# Minibinder substitutions against a DUF7344 domain-containing protein

Target, DUF7344 domain-containing protein: MVGTSTEFSTVLELCQDRHRRIVLAALAGEERSLTVRDLEHTIVKYNHHAPPEAVSEDESTRIRISLHHVHLPKLADLSLVDYDRERGLVEPTSRFDRLQPQLSAIIDADPGLDAPLVL

Starting binder: SPAEIKQYSEFRDILMALQLAVKLFEEGFTEEEIVEKATDYFIEIAGNPSDEAVALMKKLAPSKVELKN

Computed backbone of the complex, before any changes:
């Protein structure tokens, strides 16, 4: 099942996007379901270095849209999360847990992030 | 600041070079060939890598060192 090169290639692709790296780190750090709002706030904290209320409504909306339409669907398509779009809930799967060591190795090397993230 | 922007950009470029490395590994290139080609690619997209970028690329490369068991 675990082809080292195939799964590592998937991990590298997922880690290309800075916001997605923050999402992946947040899911790894909590080991529980998170809300889309939790993820938005984490992105603001670690990418914008600001509390959620300090970011403009336009930027907050752009982040939320990208989570709903780009990042979370991509993770769900890869069976890394269960994404309940209606309730805004995101839960890591067993596949996420298996890939977590490879994800953490890359995410921990990101100079803009300290892993694990604290919500 | 420009220095912080370069540091963040260099990380993404490292991941892009690693994706090439994985492709080359699947095609049967040796580790030495993979490192050379991935480094050349990094130089093409980002310029000369810092010593830190070279070290990080080697640390994250899909070598047998990732096999824990």
């Amino acid at each position: 099942m675990v082809g080292t090169s195939t799964e590592f290639s998937t991990v590298l692709e997922l880690c290309q996007d800075r916001h997605r790296r923050i999402v992946l780190a947040a899911l790894a750090g909590e080991e529980r379901s998170l809300t889309v709002r939790d993820l938005e706030h984490t992105i603001v904290k670690y990418n914008h270095h600001a509390p959620p209320e300090a970011v403009s409504e336009d930027e907050s909306t752009r982040i939320r849209i990208s989570l709903h339409h780009v990042h979370l669907p991509k993770l769900a398509d890869l069976s890394l999360v269960d994404y309940d779009r209606e309730r805004g809930l995101v839960e890591p799967t067993s596949r996420f847990d298996r890939l977590q060591p490879q994800l953490s190795a890359i995410i921990d090397a990101d100079p803009g992030l300290d892993a694990p993230l604290v919500l | 600041s420009p220095a912080e922007i370069k540091q963040y950009s260099e990380f993404r470029d490292i991941l892009m070079a690693l994706q090439l490395a994985v492709k080359l590994f699947e095609e049967g290139f040796t580790e030495e060939e993979i490192v050379e080609k991935a480094t050349d690619y990094f130089i093409e997209i980002a310029g000369n890598p810092s010593d830190e970028a070279v070290a990080l690329m080697k640390k994250l490369a899909p070598s047998k060192v990732e096999l824990k068991n």

All structures and binding effects described here were predicted by computation, not measured in the laboratory.

Trial 1. With p.Met16Thr, in helix 1 of the binder, predicted affinity rose. Both side chains only grazed target Gln16, so the local contacts did not explain the gain. Farther away, binder Val65 and Leu67 settled against target Phe8 and Ser5, respectively, and binder Leu60 moved from target Ile106 to Ala105. This variant became the parent sequence.

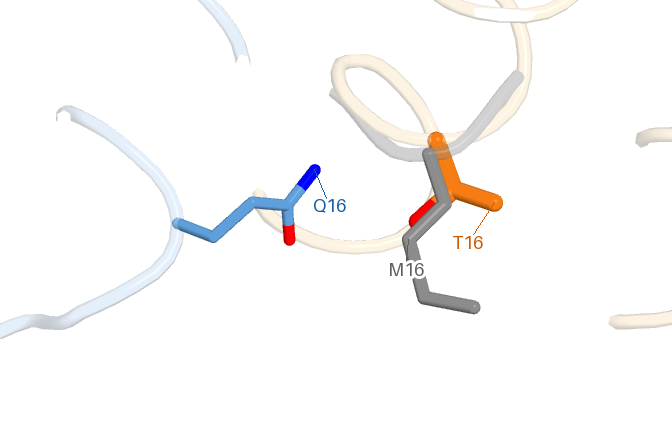
Binder p.Met16Thr near target Gln16, with the old side chain in gray, the new one in orange and the target in blue. Dashes in these pictures mark polar contacts in a single prediction; some don't hold up in repeat predictions, and the text doesn't count them.

Trial 2. The substitution p.Asn69Gln, at the binder's C-terminus, left predicted affinity about the same. Asn69 had only brushed target Ser5, and the longer amide found no lasting partner, so there was probably little to lose. The parent sequence was kept.

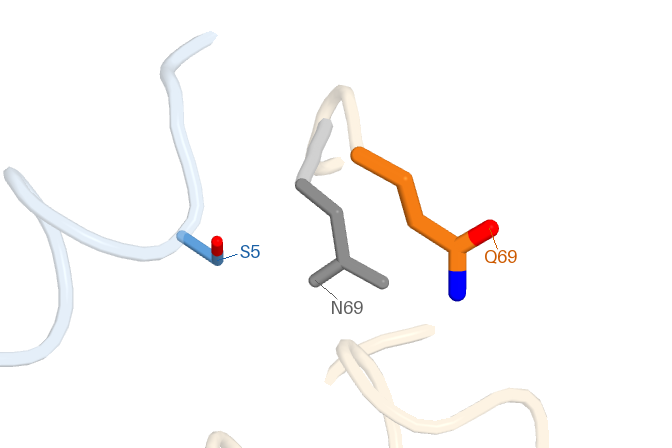
Binder p.Asn69Gln, shown with target Ser5.

Trial 3. After p.Phe25Gln in helix 1, predicted affinity fell, and Phe25 was retained. The ring had lain at the fringe of target Ser5, whereas glutamine made no consistent contact. Binder Leu67 also left target Ser5 and Phe8, and binder Leu15 left target Gln16, although binder Leu60 gained target Ile106 and Ala109. The ring may have helped indirectly, by positioning other binder residues.

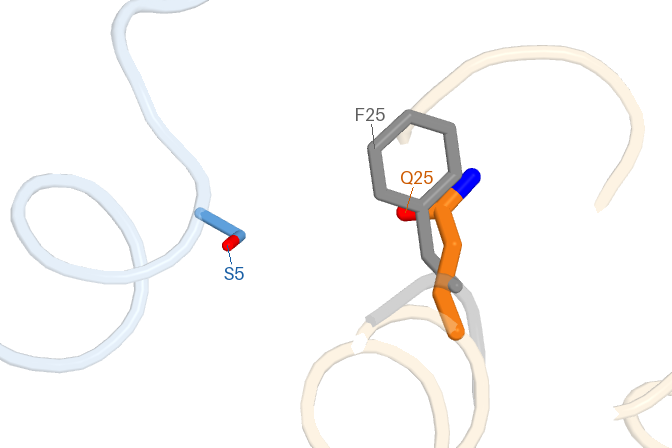
Target Ser5 beside the binder's p.Phe25Gln substitution.

Trial 4. Predicted affinity under p.Gln19Lys, in helix 1, was essentially unchanged. Both residues lay against target Leu12, but a hydrogen bond to target Gln16 gave way to a salt bridge with target Glu13. One polar interaction apparently offset the other, and the parent sequence kept Gln19.

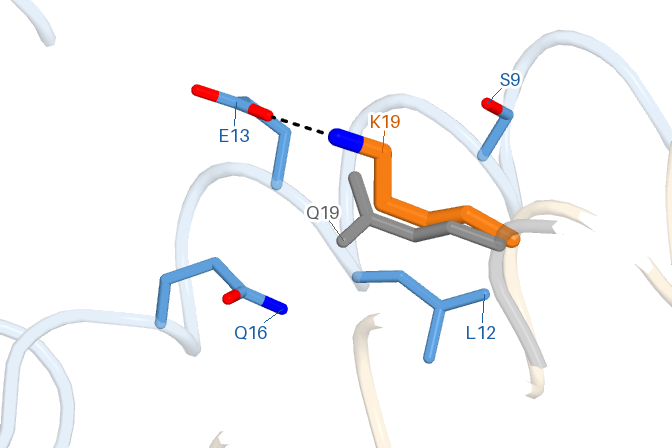
Binder p.Gln19Lys among target Ser9, Leu12, Glu13 and Gln16.

Trial 5. With p.Phe25Val, predicted affinity fell. The faint contact with target Ser5 disappeared, binder Val65 and Leu67 came off target Phe8, and Leu67 also left target Ser5. New contacts from binder Leu60 and Pro62 did not appear to compensate. As neither polar glutamine nor small, hydrophobic valine could replace it, the ring's size or shape probably mattered. Phe25 stayed.

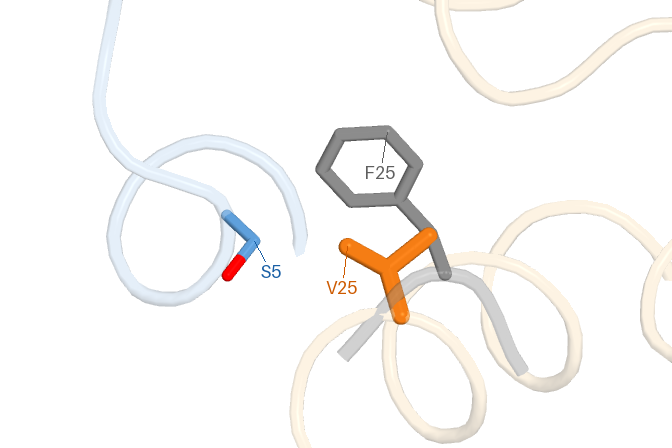
Binder p.Phe25Val, shown with target Ser5.

Trial 6. When p.Val22Ser was made in helix 1, predicted affinity fell sharply. Valine had rested on target Ser5 and Phe8, while serine only skimmed these residues and target Ser9 and Leu12. Binder Leu15 and Gln19 also lost their contacts with target Gln16. A small hydroxyl side chain probably covered the target's aromatic ring poorly, and the substitution was dropped.

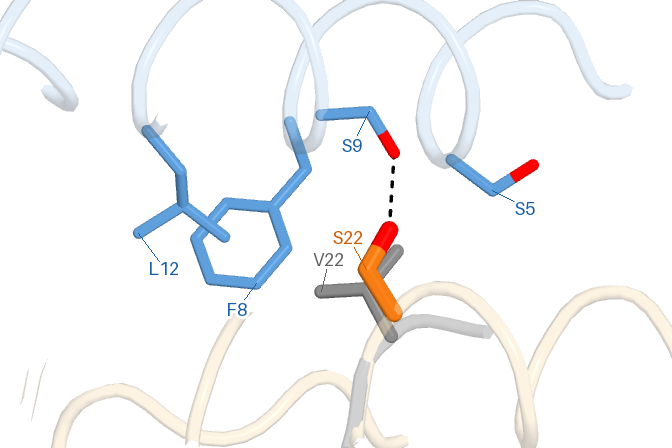
Binder p.Val22Ser facing target Ser5, Phe8, Ser9 and Leu12.

Trial 7. The helix 3 substitution p.Val65Thr made predicted affinity fall. Threonine resembles valine in shape but has a hydroxyl in place of a methyl, which may explain why it lost contact with target Phe8. Binder Lys68 also lost contacts with target Val2 and Gly3, though binder Leu67 gained a backbone hydrogen bond with target Ser5. The parent sequence kept Val65.

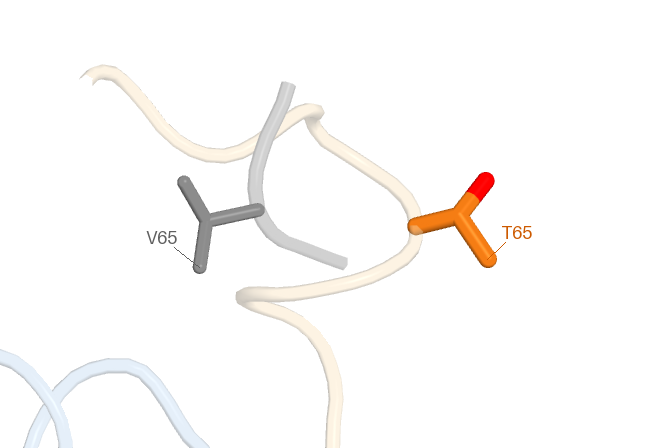
Binder p.Val65Thr, with the old binder laid onto the new pose and no target residue near enough to draw.

Trial 8. On introducing p.Lys68Leu in the C-terminal loop, predicted affinity fell. Lysine had lain against target Val2 while its backbone formed hydrogen bonds with the backbone of target Gly3 and Ser5. Leucine kept none of this, and binder Leu67 left target Ser5. Since leucine has the same backbone groups, the loss suggested a shifted tail, which seemed costly in this parent sequence. Lys68 was retained.

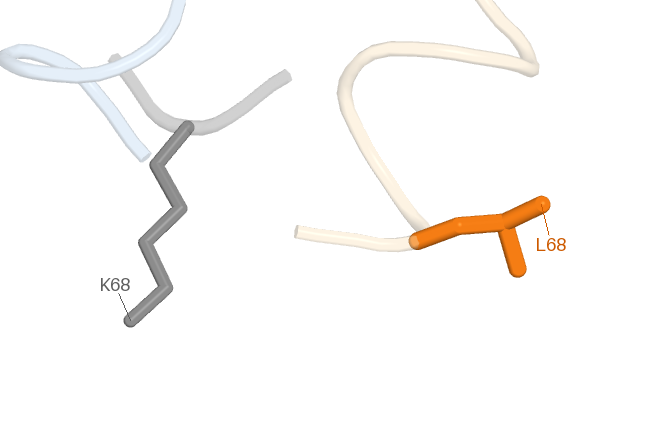
Binder p.Lys68Leu, with the old binder overlaid on the new pose and no target residue within drawing range.

Trial 9. For p.Phe11Val, in helix 1, the fall in predicted affinity was large. Phe11 had nestled among target Arg21, Ile106, Ala109, Asp110 and Pro111, where a helix runs into a loop. The variant could not be placed reliably on the target and was discarded. Valine was probably too short to span that site.

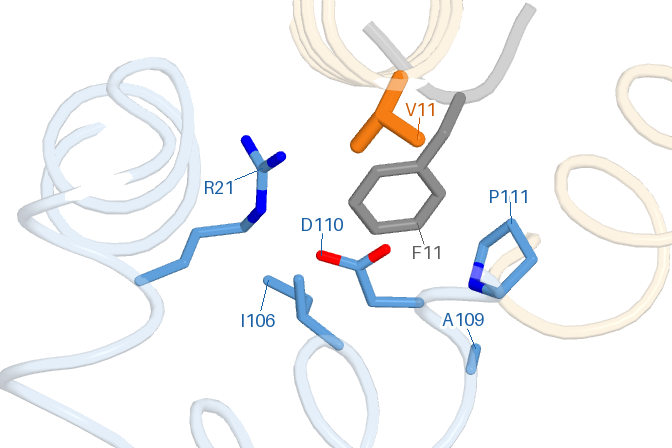
Binder p.Phe11Val with target Arg21, Ile106, Ala109, Asp110 and Pro111.

Trial 10. With p.Phe11Arg, predicted affinity fell steeply, and no dependable bound arrangement emerged. Arginine has reach, but it would bring a positive charge near target Arg21 and the nonpolar Ile106, Ala109 and Pro111. Together with the valine result, this suggested that the site needed both bulk and hydrophobicity. Phe11 stayed.

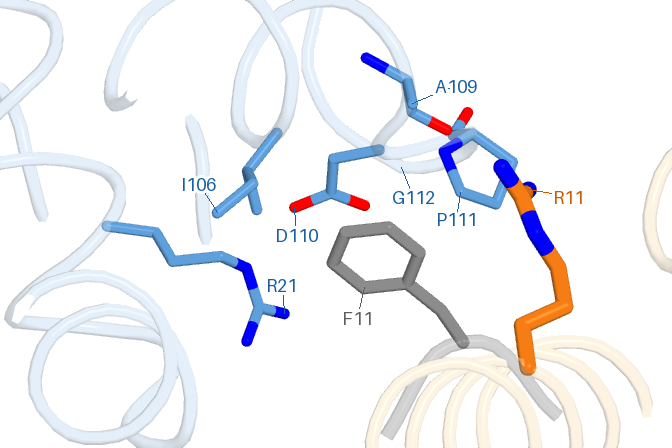
Binder p.Phe11Arg laid onto the earlier design's pose, with target Arg21, Ile106 and Ala109 to Gly112.

Trial 11. Following p.Val22Ile, predicted affinity fell by a wide margin. Isoleucine adds only a methylene group, yet valine's fit against target Ser5 and Phe8 gave way to an uncertain placement of the binder. Alongside the serine result, this pointed to a snug site that needed a nonpolar group but had little spare room. Val22 was kept.

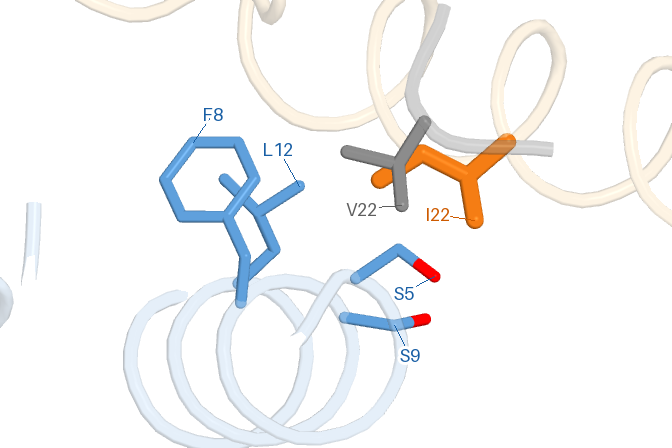
Target Ser5, Phe8, Ser9 and Leu12 around binder p.Val22Ile.

Trial 12. The substitution p.Leu15Trp, midway along helix 1, brought a large fall in predicted affinity. Leucine had fitted between target Cys15, Gln16 and Ile106, bridging separate helices. No trustworthy complex was obtained with tryptophan, whose broad, rigid ring system may have crowded that space. The parent sequence was unchanged.

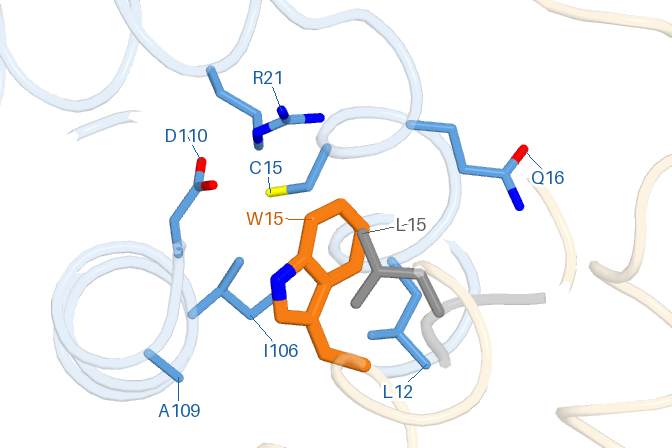
Binder p.Leu15Trp among target residues including Leu12, Cys15, Gln16, Arg21 and Ile106.

Trial 13. With p.Tyr8Glu, early in helix 1, predicted affinity rose sharply. Tyrosine had leaned on target Arg18 and Gly112. Glutamate stayed against Arg18 and formed salt bridges with it and target Arg21, which apparently outweighed the nearby negative charge of target Asp110. Hydrogen bonds also appeared from binder Glu4 to target His49 and from binder Gln7 to the backbone of target Gly112. The variant, carrying Glu8 and Thr16, became the parent sequence.

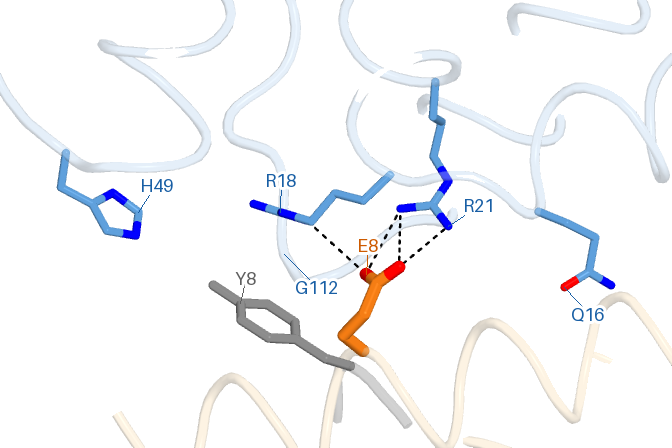
Binder p.Tyr8Glu with target Gln16, Arg18, Arg21, His49 and Gly112.

Trial 14. After p.Glu4Asp, near the start of helix 1, predicted affinity held roughly steady. Aspartate kept the charge but, probably because it is shorter, lost the hydrogen bond and packing with target His49. That peripheral contact therefore seemed to contribute little. Glu4 remained in the parent sequence.

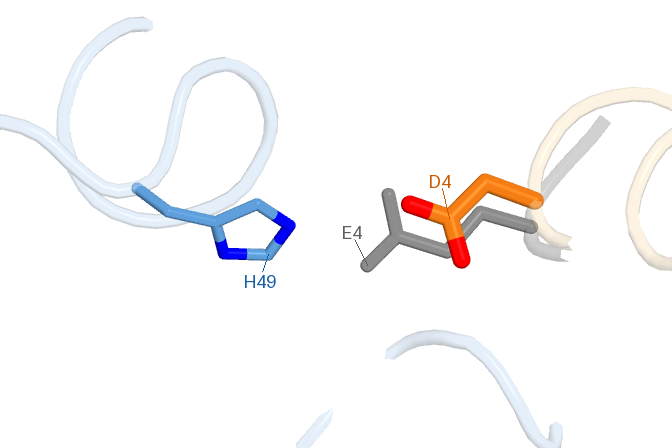
Binder p.Glu4Asp, shown with target His49.

Trial 15. When p.Lys68Leu was made in the parent sequence containing Glu8, predicted affinity hardly moved. The contacts with target Val2, Gly3 and Ser5 were lost as in trial 8, but here leucine found target Pro101. Binder Leu15, Val65 and Glu66 also met target Leu12, Gln102 and Met1, respectively. These replacements may have offset the loss, suggesting that the substitution's effect depended on its background. It was not carried forward.

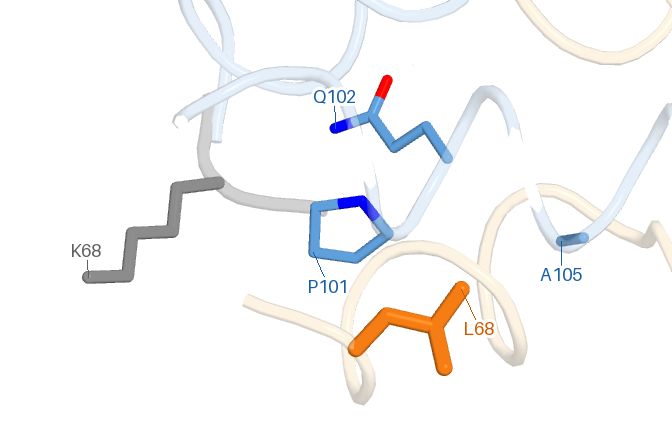
Binder p.Lys68Leu with target Pro101, Gln102 and Ala105, the old binder laid onto the new pose.

Trial 16. The loop substitution p.Leu67Ser made no appreciable difference to predicted affinity. Serine gave up leucine's packing against target Ser5 and Phe8, and binder Val65 also left Phe8. The contacts did not explain why these losses were tolerated. The parent sequence kept Leu67.

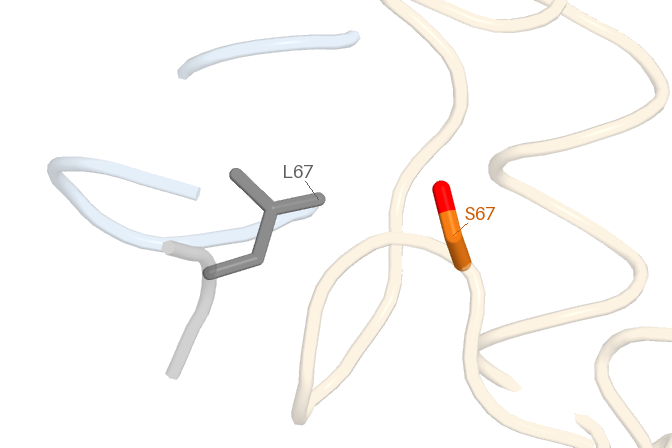
Binder p.Leu67Ser, with the old binder superposed on the new pose and no target residue close enough to show.

Trial 17. With p.Lys64Val in helix 3, predicted affinity rose. Lysine had made no persistent contact, whereas valine sat against target Phe8, plausibly giving the ring a better nonpolar partner. Binder Gln19 switched its hydrogen bonding from target Gln16 to the side chain and backbone of target Ser9, while binder Leu56 and Leu60 left target Ala109 and Ala105, respectively. The substitution was kept.

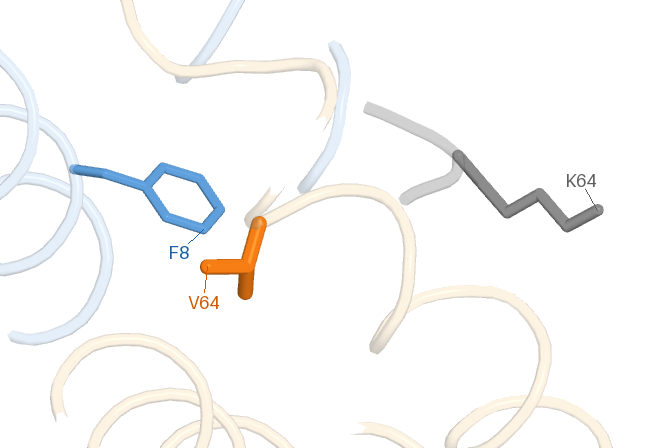
Binder p.Lys64Val beside target Phe8, with the old binder laid onto the new pose.

The best-ranked variant combined p.Tyr8Glu, p.Met16Thr and p.Lys64Val. Its interface was modelled with confidence, and its predicted affinity was far above that of the starting binder.

Final binder: SPAEIKQESEFRDILTALQLAVKLFEEGFTEEEIVEKATDYFIEIAGNPSDEAVALMKKLAPSVVELKN

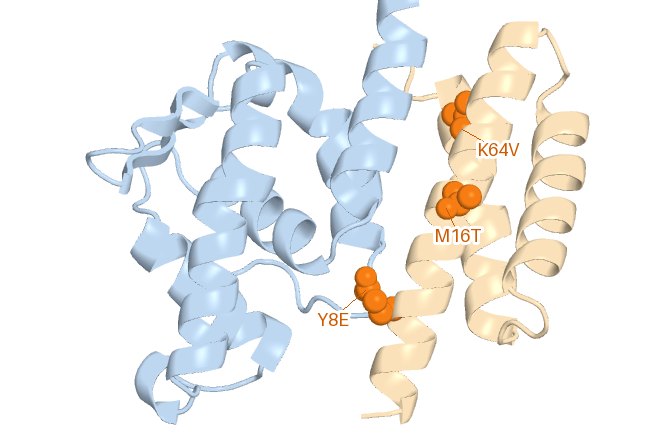
The final complex, with the target in pale blue, the binder in pale orange and the side chains that differ from the start as orange spheres.

The predictions favored a closely fitted hydrophobic face on binder helix 1: a large aromatic Phe11 in the site lined by target Arg21, Ile106 and Ala109 to Pro111, a medium-sized Leu15 against target Cys15, Gln16 and Ile106, and a compact Val22 against target Ser5 and Phe8. They strongly favored acidic Glu8 on the binder, opposite target Arg18 and Arg21. Binder Thr16 and Phe25 were also preferred, for less evident reasons, as were small nonpolar side chains at binder positions 64 and 65, near target Phe8. Binder Leu18 on target Leu12 and binder Glu26 on target Ser5 belonged to the interface but were never varied.

The predictions most disfavored a small or positively charged residue at binder position 11, a bulky ring at 15, and either a small polar or a larger side chain at 22. The substitutions tried at binder positions 4, 19, 67 and 69 were tolerated without benefit, and leucine at 68 was at best neutral.